Mutating a nanobody against an MgtE intracellular domain-containing protein

Target, magnesium transporter MgtE intracellular domain-containing protein: MSGRYGNGSDPLAAISTSPEVLATLRLHLRTIEQSADTLQVHLASERAQGFVEALEVLKVLKPAELESLYLIMDDAAQARVTALLL

Starting nanobody binder, numbered sequentially like the target: QVQLVESGGGLVQAGDSLRLSCAASGRTSSIKTTAWFRQAPGKEREFVAAIAEFDGRTYYADSVRGRFTISKDNAKNTVNLRMNSLKSEDTAIYYCAARFSRLPSGIPEPDSWAYWGQGTQVTVSS

Predicted structure:
Amino acid sequence: MSGRYGNGSDPLAAISTSPEVLATLRLHLRTIEQSADTLQVHLASERAQGFVEALEVLKVLKPAELESLYLIMDDAAQARVTALLL
Amino acid sequence: QVQLVESGGGLVQAGDSLRLSCAASGRTSSIKTTAWFRQAPGKEREFVAAIAEFDGRTYYADSVRGRFTISKDNAKNTVNLRMNSLKSEDTAIYYCAARFSRLPSGIPEPDSWAYWGQGTQVTVSS
Repeated sequence: MSGRYGNGSDPLAAISTSPEVLATLRLHLRTIEQSADTLQVHLASERAQGFVEALEVLKVLKPAELESLYLIMDDAAQARVTALLL
Repeated sequence: QVQLVESGGGLVQAGDSLRLSCAASGRTSSIKTTAWFRQAPGKEREFVAAIAEFDGRTYYADSVRGRFTISKDNAKNTVNLRMNSLKSEDTAIYYCAARFSRLPSGIPEPDSWAYWGQGTQVTVSS
């Protein structure tokens, strides 16, 4: 569902932050989505979560935005694991 | 996305024990951390205890360490707080809170938690 960035279907559309932070979030998301096996999914998901935790510590985003990002990364990881099992 | 409902509060005497439960519904498989906070009259909401879903690690405020135990019941999808040796200063409204992320290197302030229950009153009379 969803590979719809920059328009009404972009999962990051509700996140208001600098272009550099958004670009980094998109890179993490693509890295999860393109993982070759379940170990790579887990590692990419952990790196994405670490970046979001840094955003939280630095108070760059509101709590609701941070929780949305954690969900977005978790959803991408689950979807990729499911795709890899097929 | 997540609803949290606390239960188990009540009036007890100093020295008694009480068990609070936090039942989660909705998108519960994504919860990574659940915590209890409390707010006494006229005071700010303060951290009590937290449990990380993933590895079961627990965290406690110094004021409750050794007396309170937080645990997760996976079958009922509840997080429980067993409170032993209750004191009058434990009187407060107890709130359950949840996050979709692990805890960073400290317990985040209350404003950083996005999901909260309505609270349950605990009153300890002496």

Every structure and binding effect described here is predicted by computation rather than measured.

1. Gly106Tyr changes CDR3 of the starting binder, which has no reliable pose and so no contacts to assign. Does predicted binding drop? Result: No, it climbs sharply, and this variant becomes the parent. Tyr106 rests against target Glu56, Pro63 and Leu66. Its broad ring probably supplies an anchor that glycine, with no side chain, cannot.

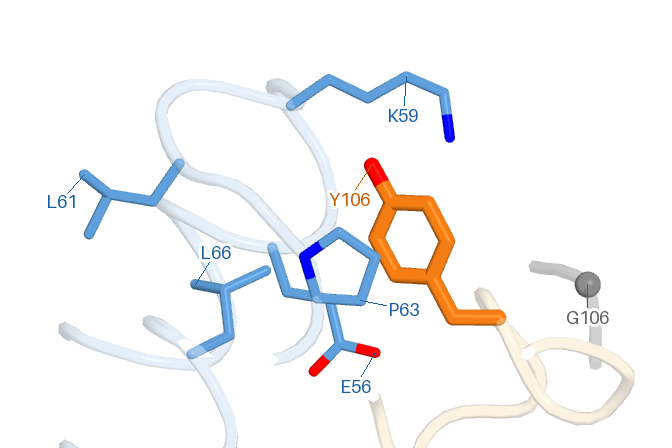
Gly106Tyr near target Glu56, Pro63 and Leu66, with the old residue gray, the new one orange and the target's residues blue. Throughout, dashed lines are the polar contacts of just the one model drawn; only those that persist from model to model count as bonds in the text.

2. Ser112Glu replaces a CDR3 serine that grazes target Pro63 and Glu67. True or false: predicted binding changes very little from the parent's. Result: False; it deteriorates greatly. Glu112 forms a salt bridge with target Lys59 and touches Pro63, but the pose shifts. Binder Arg27 and Ser30 release target Asp74, and Arg27 leaves target Gln78 for Leu71. Although binder Lys32 picks up Asp74, the disruption of CDR1 seems to outweigh the new pairings.

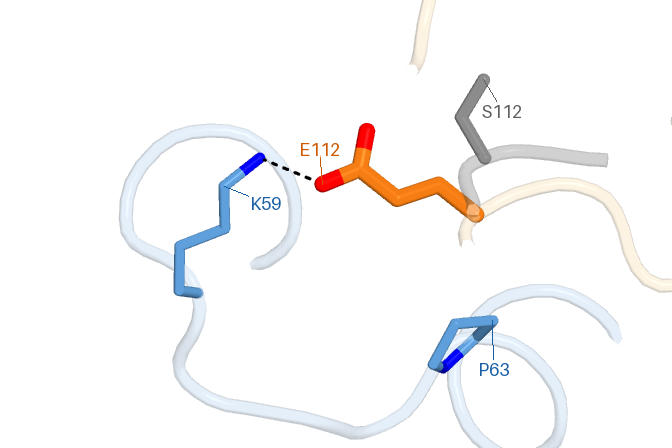
Ser112Glu with target Lys59 and Pro63.

3. Lys32Arg alters a CDR1 residue that brushes target Gln49, and Leu103Ile a CDR3 residue lying against target Glu53 and Glu56. Is this variant predicted to bind more tightly or more loosely than the parent? Result: More loosely. Arg32 hydrogen-bonds to Gln49 and Ile103 adds target Val57, but binder Ser105 loses Glu56. Isoleucine branches nearer the backbone and may disturb the loop, though either mutation could be responsible.

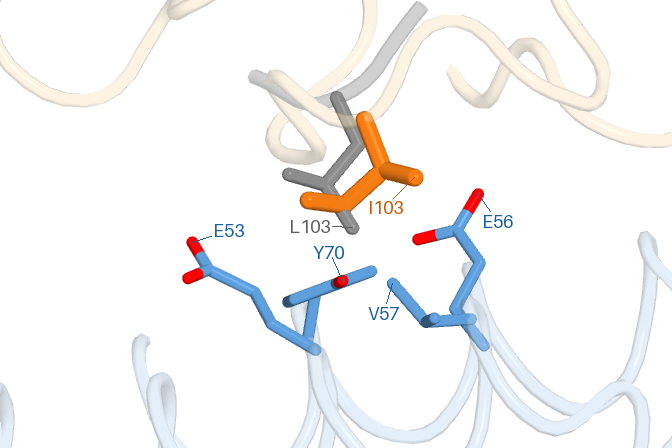
Leu103Ile with target Glu53, Glu56, Val57 and Tyr70.

4. Ser105Lys replaces a CDR3 serine nestled against target Glu56. Relative to the parent, would it be expected to raise or lower binding? Result: Lower it, and by a lot. Despite its opposite charge, Lys105 finds no lasting contact with Glu56 or any other target residue. Binder Arg27 loses target Asp74 and Gln78, and binder Phe100 also loses Asp74. This spot probably suits a short side chain.

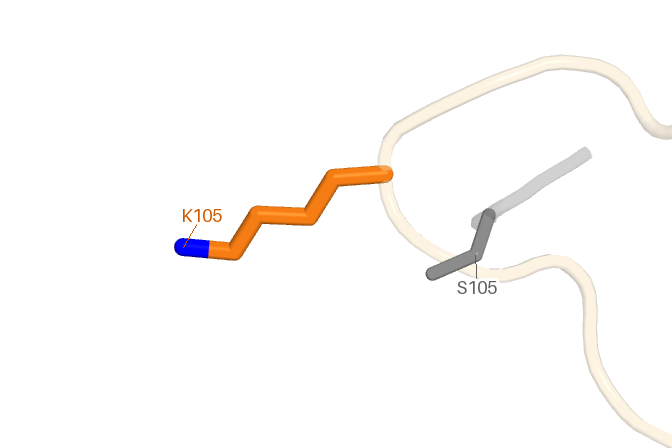
Ser105Lys, with no target residue close enough to draw.

5. Phe100Ile comes with Ser112Asn. In CDR3, Phe100 lies against target Tyr70, Leu71 and Asp74 while its backbone hydrogen-bonds to Glu67; Ser112 grazes target Pro63 and Glu67. How would the pair change predicted engagement? Result: It greatly weakens engagement. No reliable pose remains, so contacts can neither explain the loss nor divide the blame.

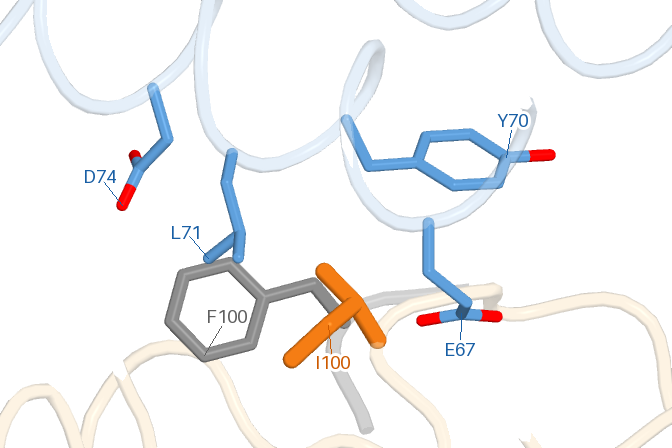
Phe100Ile with target Glu67, Tyr70, Leu71 and Asp74.

6. Tyr106Leu replaces the ring resting on target Glu56, Pro63 and Leu66, while Ser112Asp changes the serine beside target Pro63 and Glu67. What's the likely effect? Result: Likely a loss in binding. Leu106 holds no steady contact, suggesting that greasiness alone cannot replace the ring, and Asp112 only skims Pro63. CDR1 rearranges as it does with Ser112Glu, so the acid at 112 may share the blame.

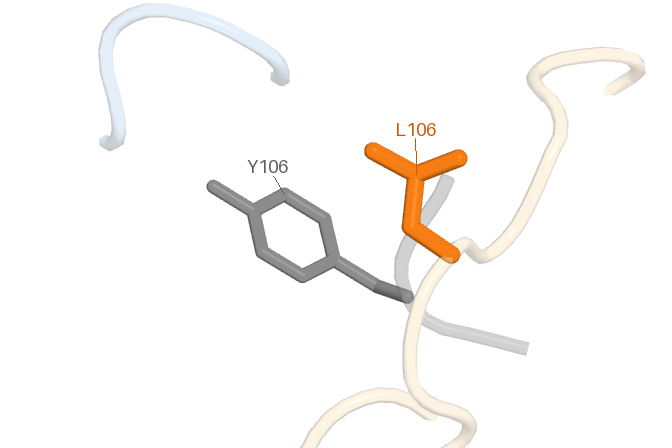
Tyr106Leu, with no target residue within drawing range.

7. Ser30Arg replaces a CDR1 serine hydrogen-bonded to target Asp74, and Phe100Ser removes the ring lying on target Tyr70, Leu71 and Asp74. Does predicted binding drop? Result: No, it climbs, and this variant becomes the parent. Arg30 forms salt bridges with target Asp74 and Asp75 and leans on Leu71. Ser100 keeps Tyr70 and the backbone bond to target Glu67, adding a side-chain hydrogen bond to that glutamate. Binder Arg99 and Arg102 lose their salt bridges to target Glu56 and Glu46, respectively. Arginine plausibly suits the acidic patch while serine leaves it room, but neither mutation is tested alone.

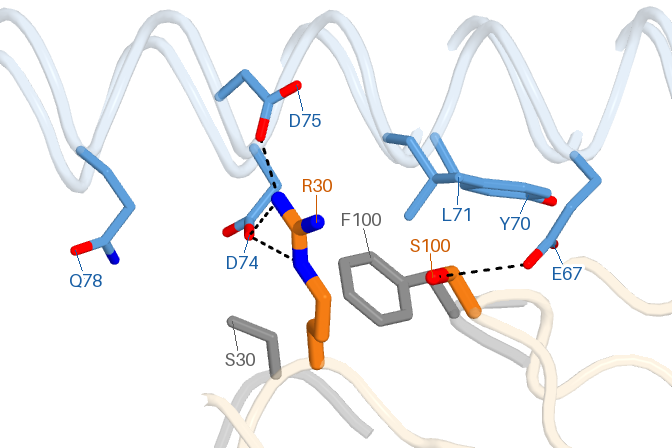
Ser30Arg and Phe100Ser with target Glu67, Tyr70, Leu71, Asp74 and Asp75.

8. Glu53Leu changes the binder's own Glu53, a CDR2 residue with no stable target contact, and Tyr115Phe trims a CDR3 ring touching target Leu71. True or false: predicted binding changes very little. Result: False; it improves, making this the parent. Leu53 still has no partner and Phe115 still touches Leu71, so the contacts do not explain the gain. Shedding negative charge near an acidic target could help, as could a less polar ring beside leucine.

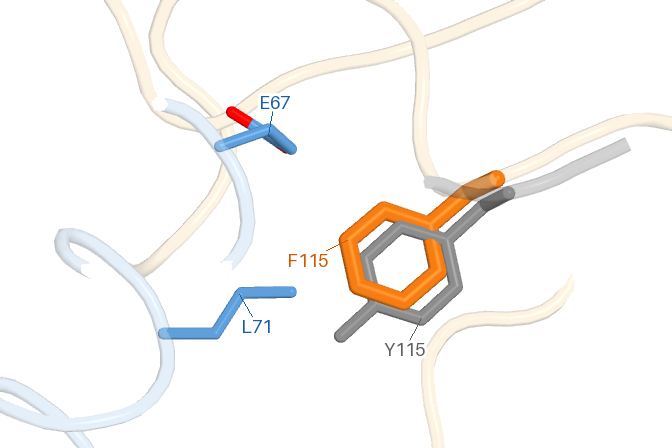
Tyr115Phe with target Glu67 and Leu71.

9. Leu103Ser shortens the side chain lying against target Glu53 and Glu56. Is the variant predicted to bind more tightly or more loosely than the parent? Result: More loosely. Ser103 keeps only Glu56, and binder Arg102 trades its salt bridge with target Glu53 for one with Glu46. Binder Arg99 also pairs with Glu56, without rescuing the variant. Leucine's reach and shape probably help seat the loop against both glutamates.

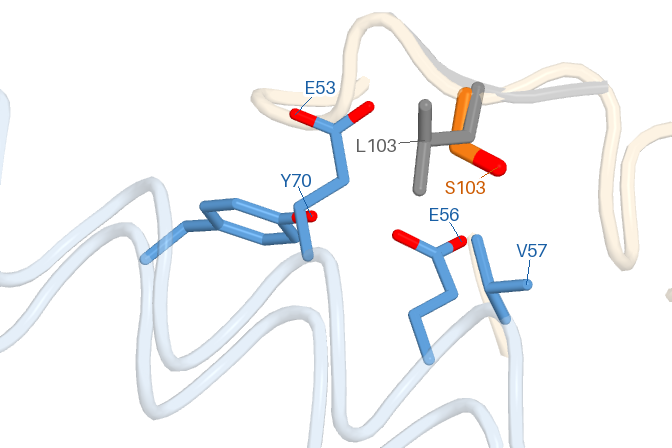
Leu103Ser with target Glu53, Glu56, Val57 and Tyr70.

10. Pro108Ala replaces a CDR3 proline that has no regular contact with the target. Would it be expected to raise or lower binding? Result: Neither; binding likely stays about the same, and the parent is retained. Ala108 also stays clear of the target. Binder Ser100 loses its side-chain bond to target Glu67, which suggests that this bond is dispensable.

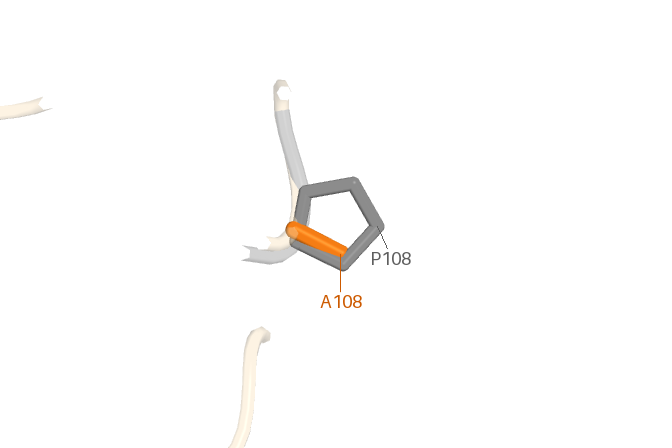
Pro108Ala, with no target residue near enough to show.

11. Ser101Gly accompanies Trp113Tyr in CDR3. Ser101 hydrogen-bonds to target Glu56 and touches Tyr70, whereas Trp113 has no steady partner. How would the pair change predicted engagement? Result: It weakens engagement. Gly101 makes a backbone bond to target Glu67 instead, and Tyr113 remains unengaged. Binder Ser100 slips from target Tyr70 to Leu71, and binder Ser105 loses Glu56. The missing serine hydroxyl is a plausible cause, though this pair cannot establish that.

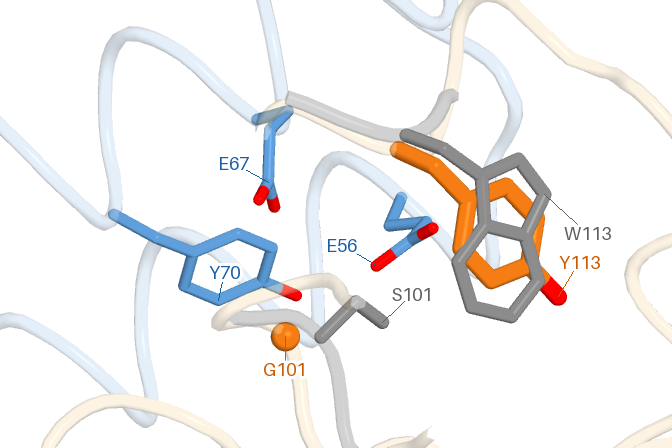
Ser101Gly and Trp113Tyr with target Glu56, Glu67 and Tyr70.

12. Arg57Ser changes a CDR2 residue with no lasting target contact, while Ser101Gly removes the side chain meeting target Glu56 and Tyr70. What's the likely effect? Result: Likely a large loss in binding. Ser57 finds no partner, and Gly101 only brushes target Glu67 and Tyr70. Binder Arg27 loses target Asp74 and Gln78, and binder Arg30 loses its hydrogen bond to the backbone of target Leu71. A change in CDR3 may thus unsettle CDR1.

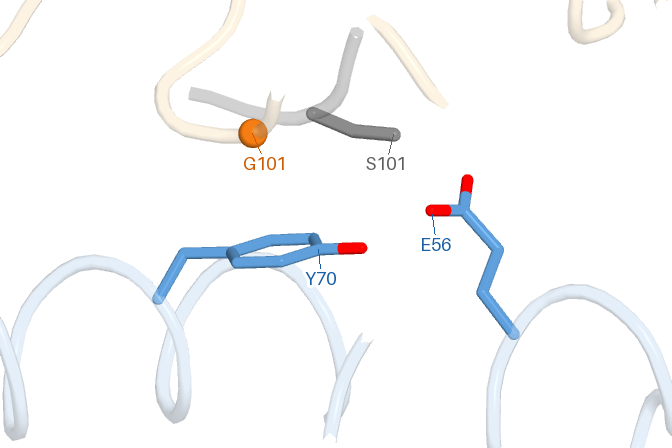
Ser101Gly with target Glu56 and Tyr70.

13. Ala52Leu enlarges a CDR2 residue that does not engage the target, and Ser101Gly again replaces the serine touching target Glu56 and Tyr70. Does predicted binding drop? Result: Yes, steeply. Leu52 makes no steady contact, Gly101 skims target Glu67 and Tyr70, and CDR1 loses the same contacts as in variant 12. The repeated pattern points toward the shared glycine.

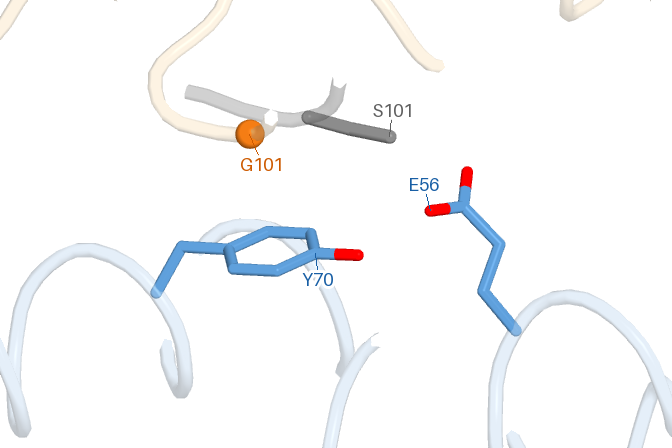
Ser101Gly beside target Glu56 and Tyr70.

14. Arg57Ser and Pro108Ala combine mutations at two binder positions without stable target contacts. True or false: predicted binding changes very little from the parent's. Result: True, and the parent stays. Neither new residue engages the target. Arg57Ser therefore looks tolerated and is unlikely to be the main trouble in variant 12.

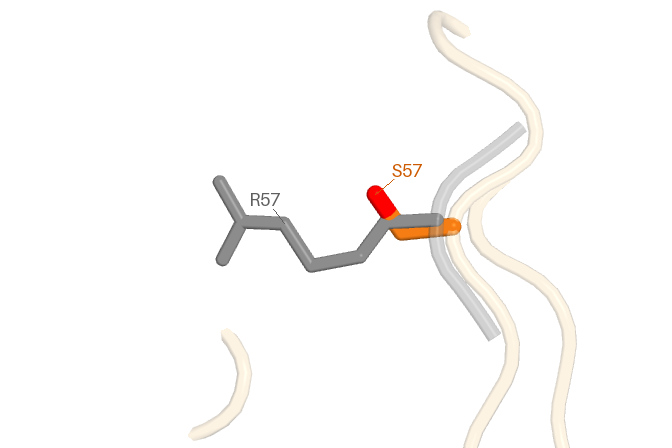
Arg57Ser, with no target residue close enough to appear.

15. Ala52Leu now comes alone, at a binder position with no regular target contact. Is the variant predicted to bind more tightly or more loosely? Result: Neither; it binds about as well in the model, and the parent stays. Leu52 remains off the interface, which probably explains why its bulk is tolerated. Binder Arg102 gains a salt bridge with target Glu46 to no evident benefit.

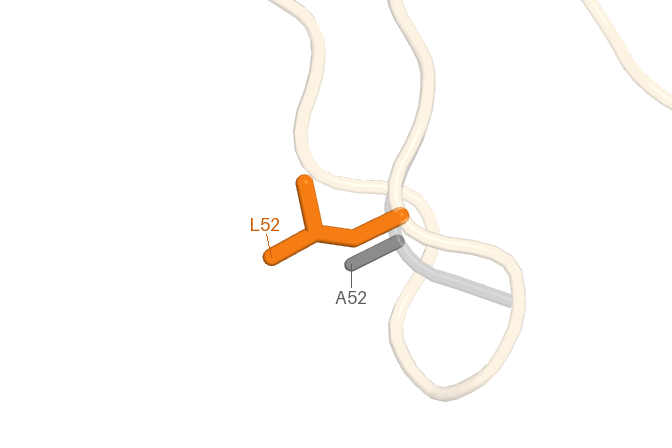
Ala52Leu, with no target residue in drawing range.

16. Arg99Tyr replaces a CDR3 arginine that grazes target Glu56 and Glu67, and Leu103Gly removes the side chain on target Glu53 and Glu56. Would the pair be expected to raise or lower binding? Result: Lower it, substantially. The variant has no dependable pose. Losing leucine fits the decline seen with Leu103Ser, and losing a positive charge near glutamates may add to it, but the effects cannot be separated.

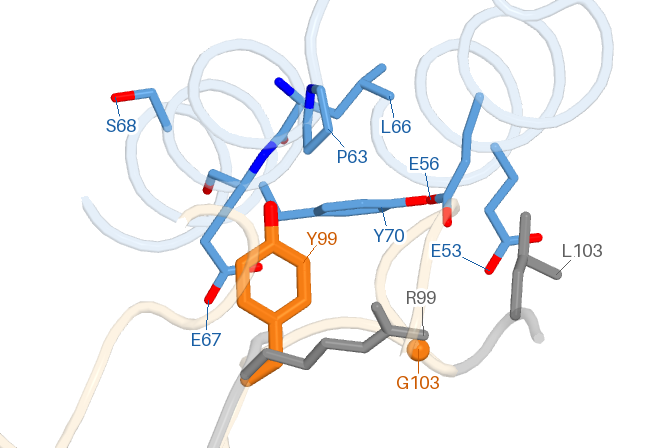
Arg99Tyr and Leu103Gly laid onto the parent's pose, with target Glu53, Glu56, Glu67 and Tyr70.

17. Tyr106Gly and Phe115Tyr restore two starting residues. In the parent, Tyr106 rests on target Lys59, Pro63 and Leu66, and Phe115 on target Leu71. How would the pair change predicted engagement? Result: It greatly weakens engagement. Gly106 has no lasting contact, and Tyr115 leaves Leu71 to hydrogen-bond with target Glu67. Binder Arg102 gains target Glu46 and Gln49, but binder Arg27 loses target Asp74 and Gln78. Given variant 1, the missing ring at 106 is probably a major cause.

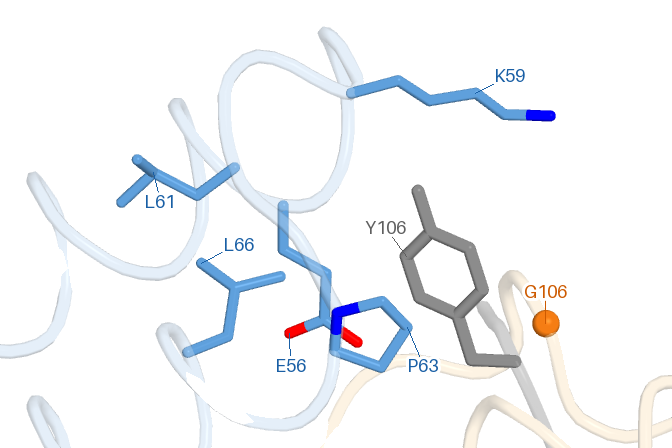
Tyr106Gly with target Glu56, Lys59, Pro63 and Leu66.

18. Ser101Gly by itself removes the side chain that bonds to target Glu56 and touches Tyr70. What's the likely effect? Result: Likely a large loss in binding. Gly101 only grazes Tyr70, and CDR1 gives way as in variants 12 and 13, so this mutation suffices to explain both. New salt bridges from binder Lys32 to target Asp74 and binder Arg99 to target Glu56 do not compensate. Serine probably pins a loop that glycine lets move; why variant 11 suffers less is unclear.

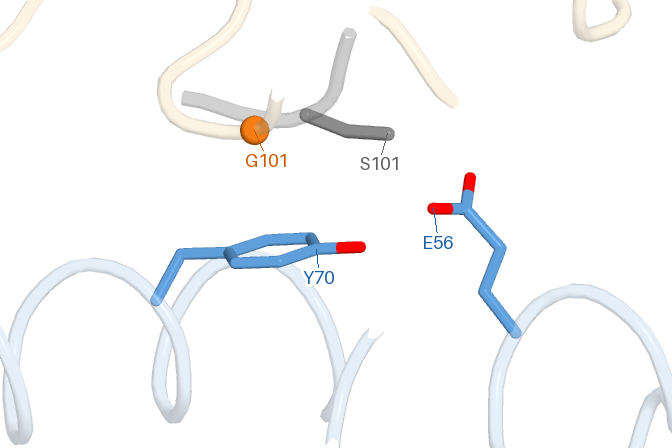
Ser101Gly alone, with target Glu56 and Tyr70.

The best design is variant 8, carrying Ser30Arg, Glu53Leu, Phe100Ser, Gly106Tyr and Tyr115Phe. It has a confidently modelled interface and is predicted to bind far better than the starting nanobody.

Final sequence: QVQLVESGGGLVQAGDSLRLSCAASGRTSRIKTTAWFRQAPGKEREFVAAIALFDGRTYYADSVRGRFTISKDNAKNTVNLRMNSLKSEDTAIYYCAARSSRLPSYIPEPDSWAFWGQGTQVTVSS

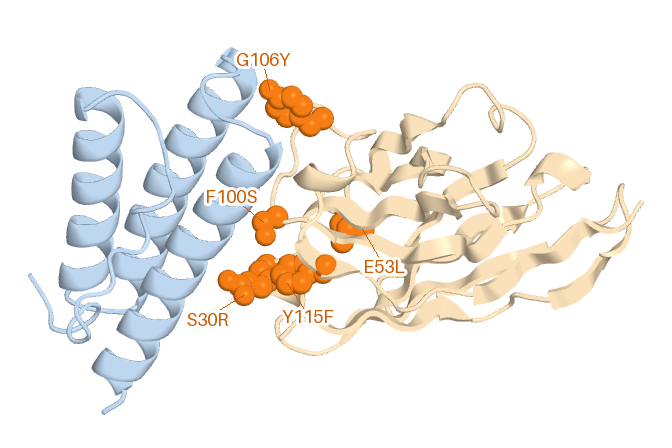
The final complex, with the target pale blue, the binder pale orange and side chains that differ from the start as orange spheres.

For this largely helical, acidic surface, the predictions favor an aromatic ring at binder position 106, against target Lys59, Pro63 and Leu66, and serine at 101, bonding to target Glu56 beside Tyr70. These have the clearest support from single mutations, along with leucine at 103 on target Glu53 and Glu56 and a small serine at 105 on Glu56.

The favored design also sets binder Arg27 and Arg30 against target Asp74 and Asp75, and binder Arg102 against target Glu53. Binder Ser100 and Ala114 meet target Glu67, and binder Phe115 meets target Leu71. The mutations at 30, 53, 100 and 115 help as pairs, so their individual worth is uncertain, while binder positions 52, 57 and 108 tolerate the changes tried.

The predictions argue against glycine at 101 or 106, lysine at 105, shrinking 103 and placing an acid at 112. They also discourage gaining a salt bridge at the cost of established contacts, especially the hold of binder Arg27 on target Asp74 and Gln78.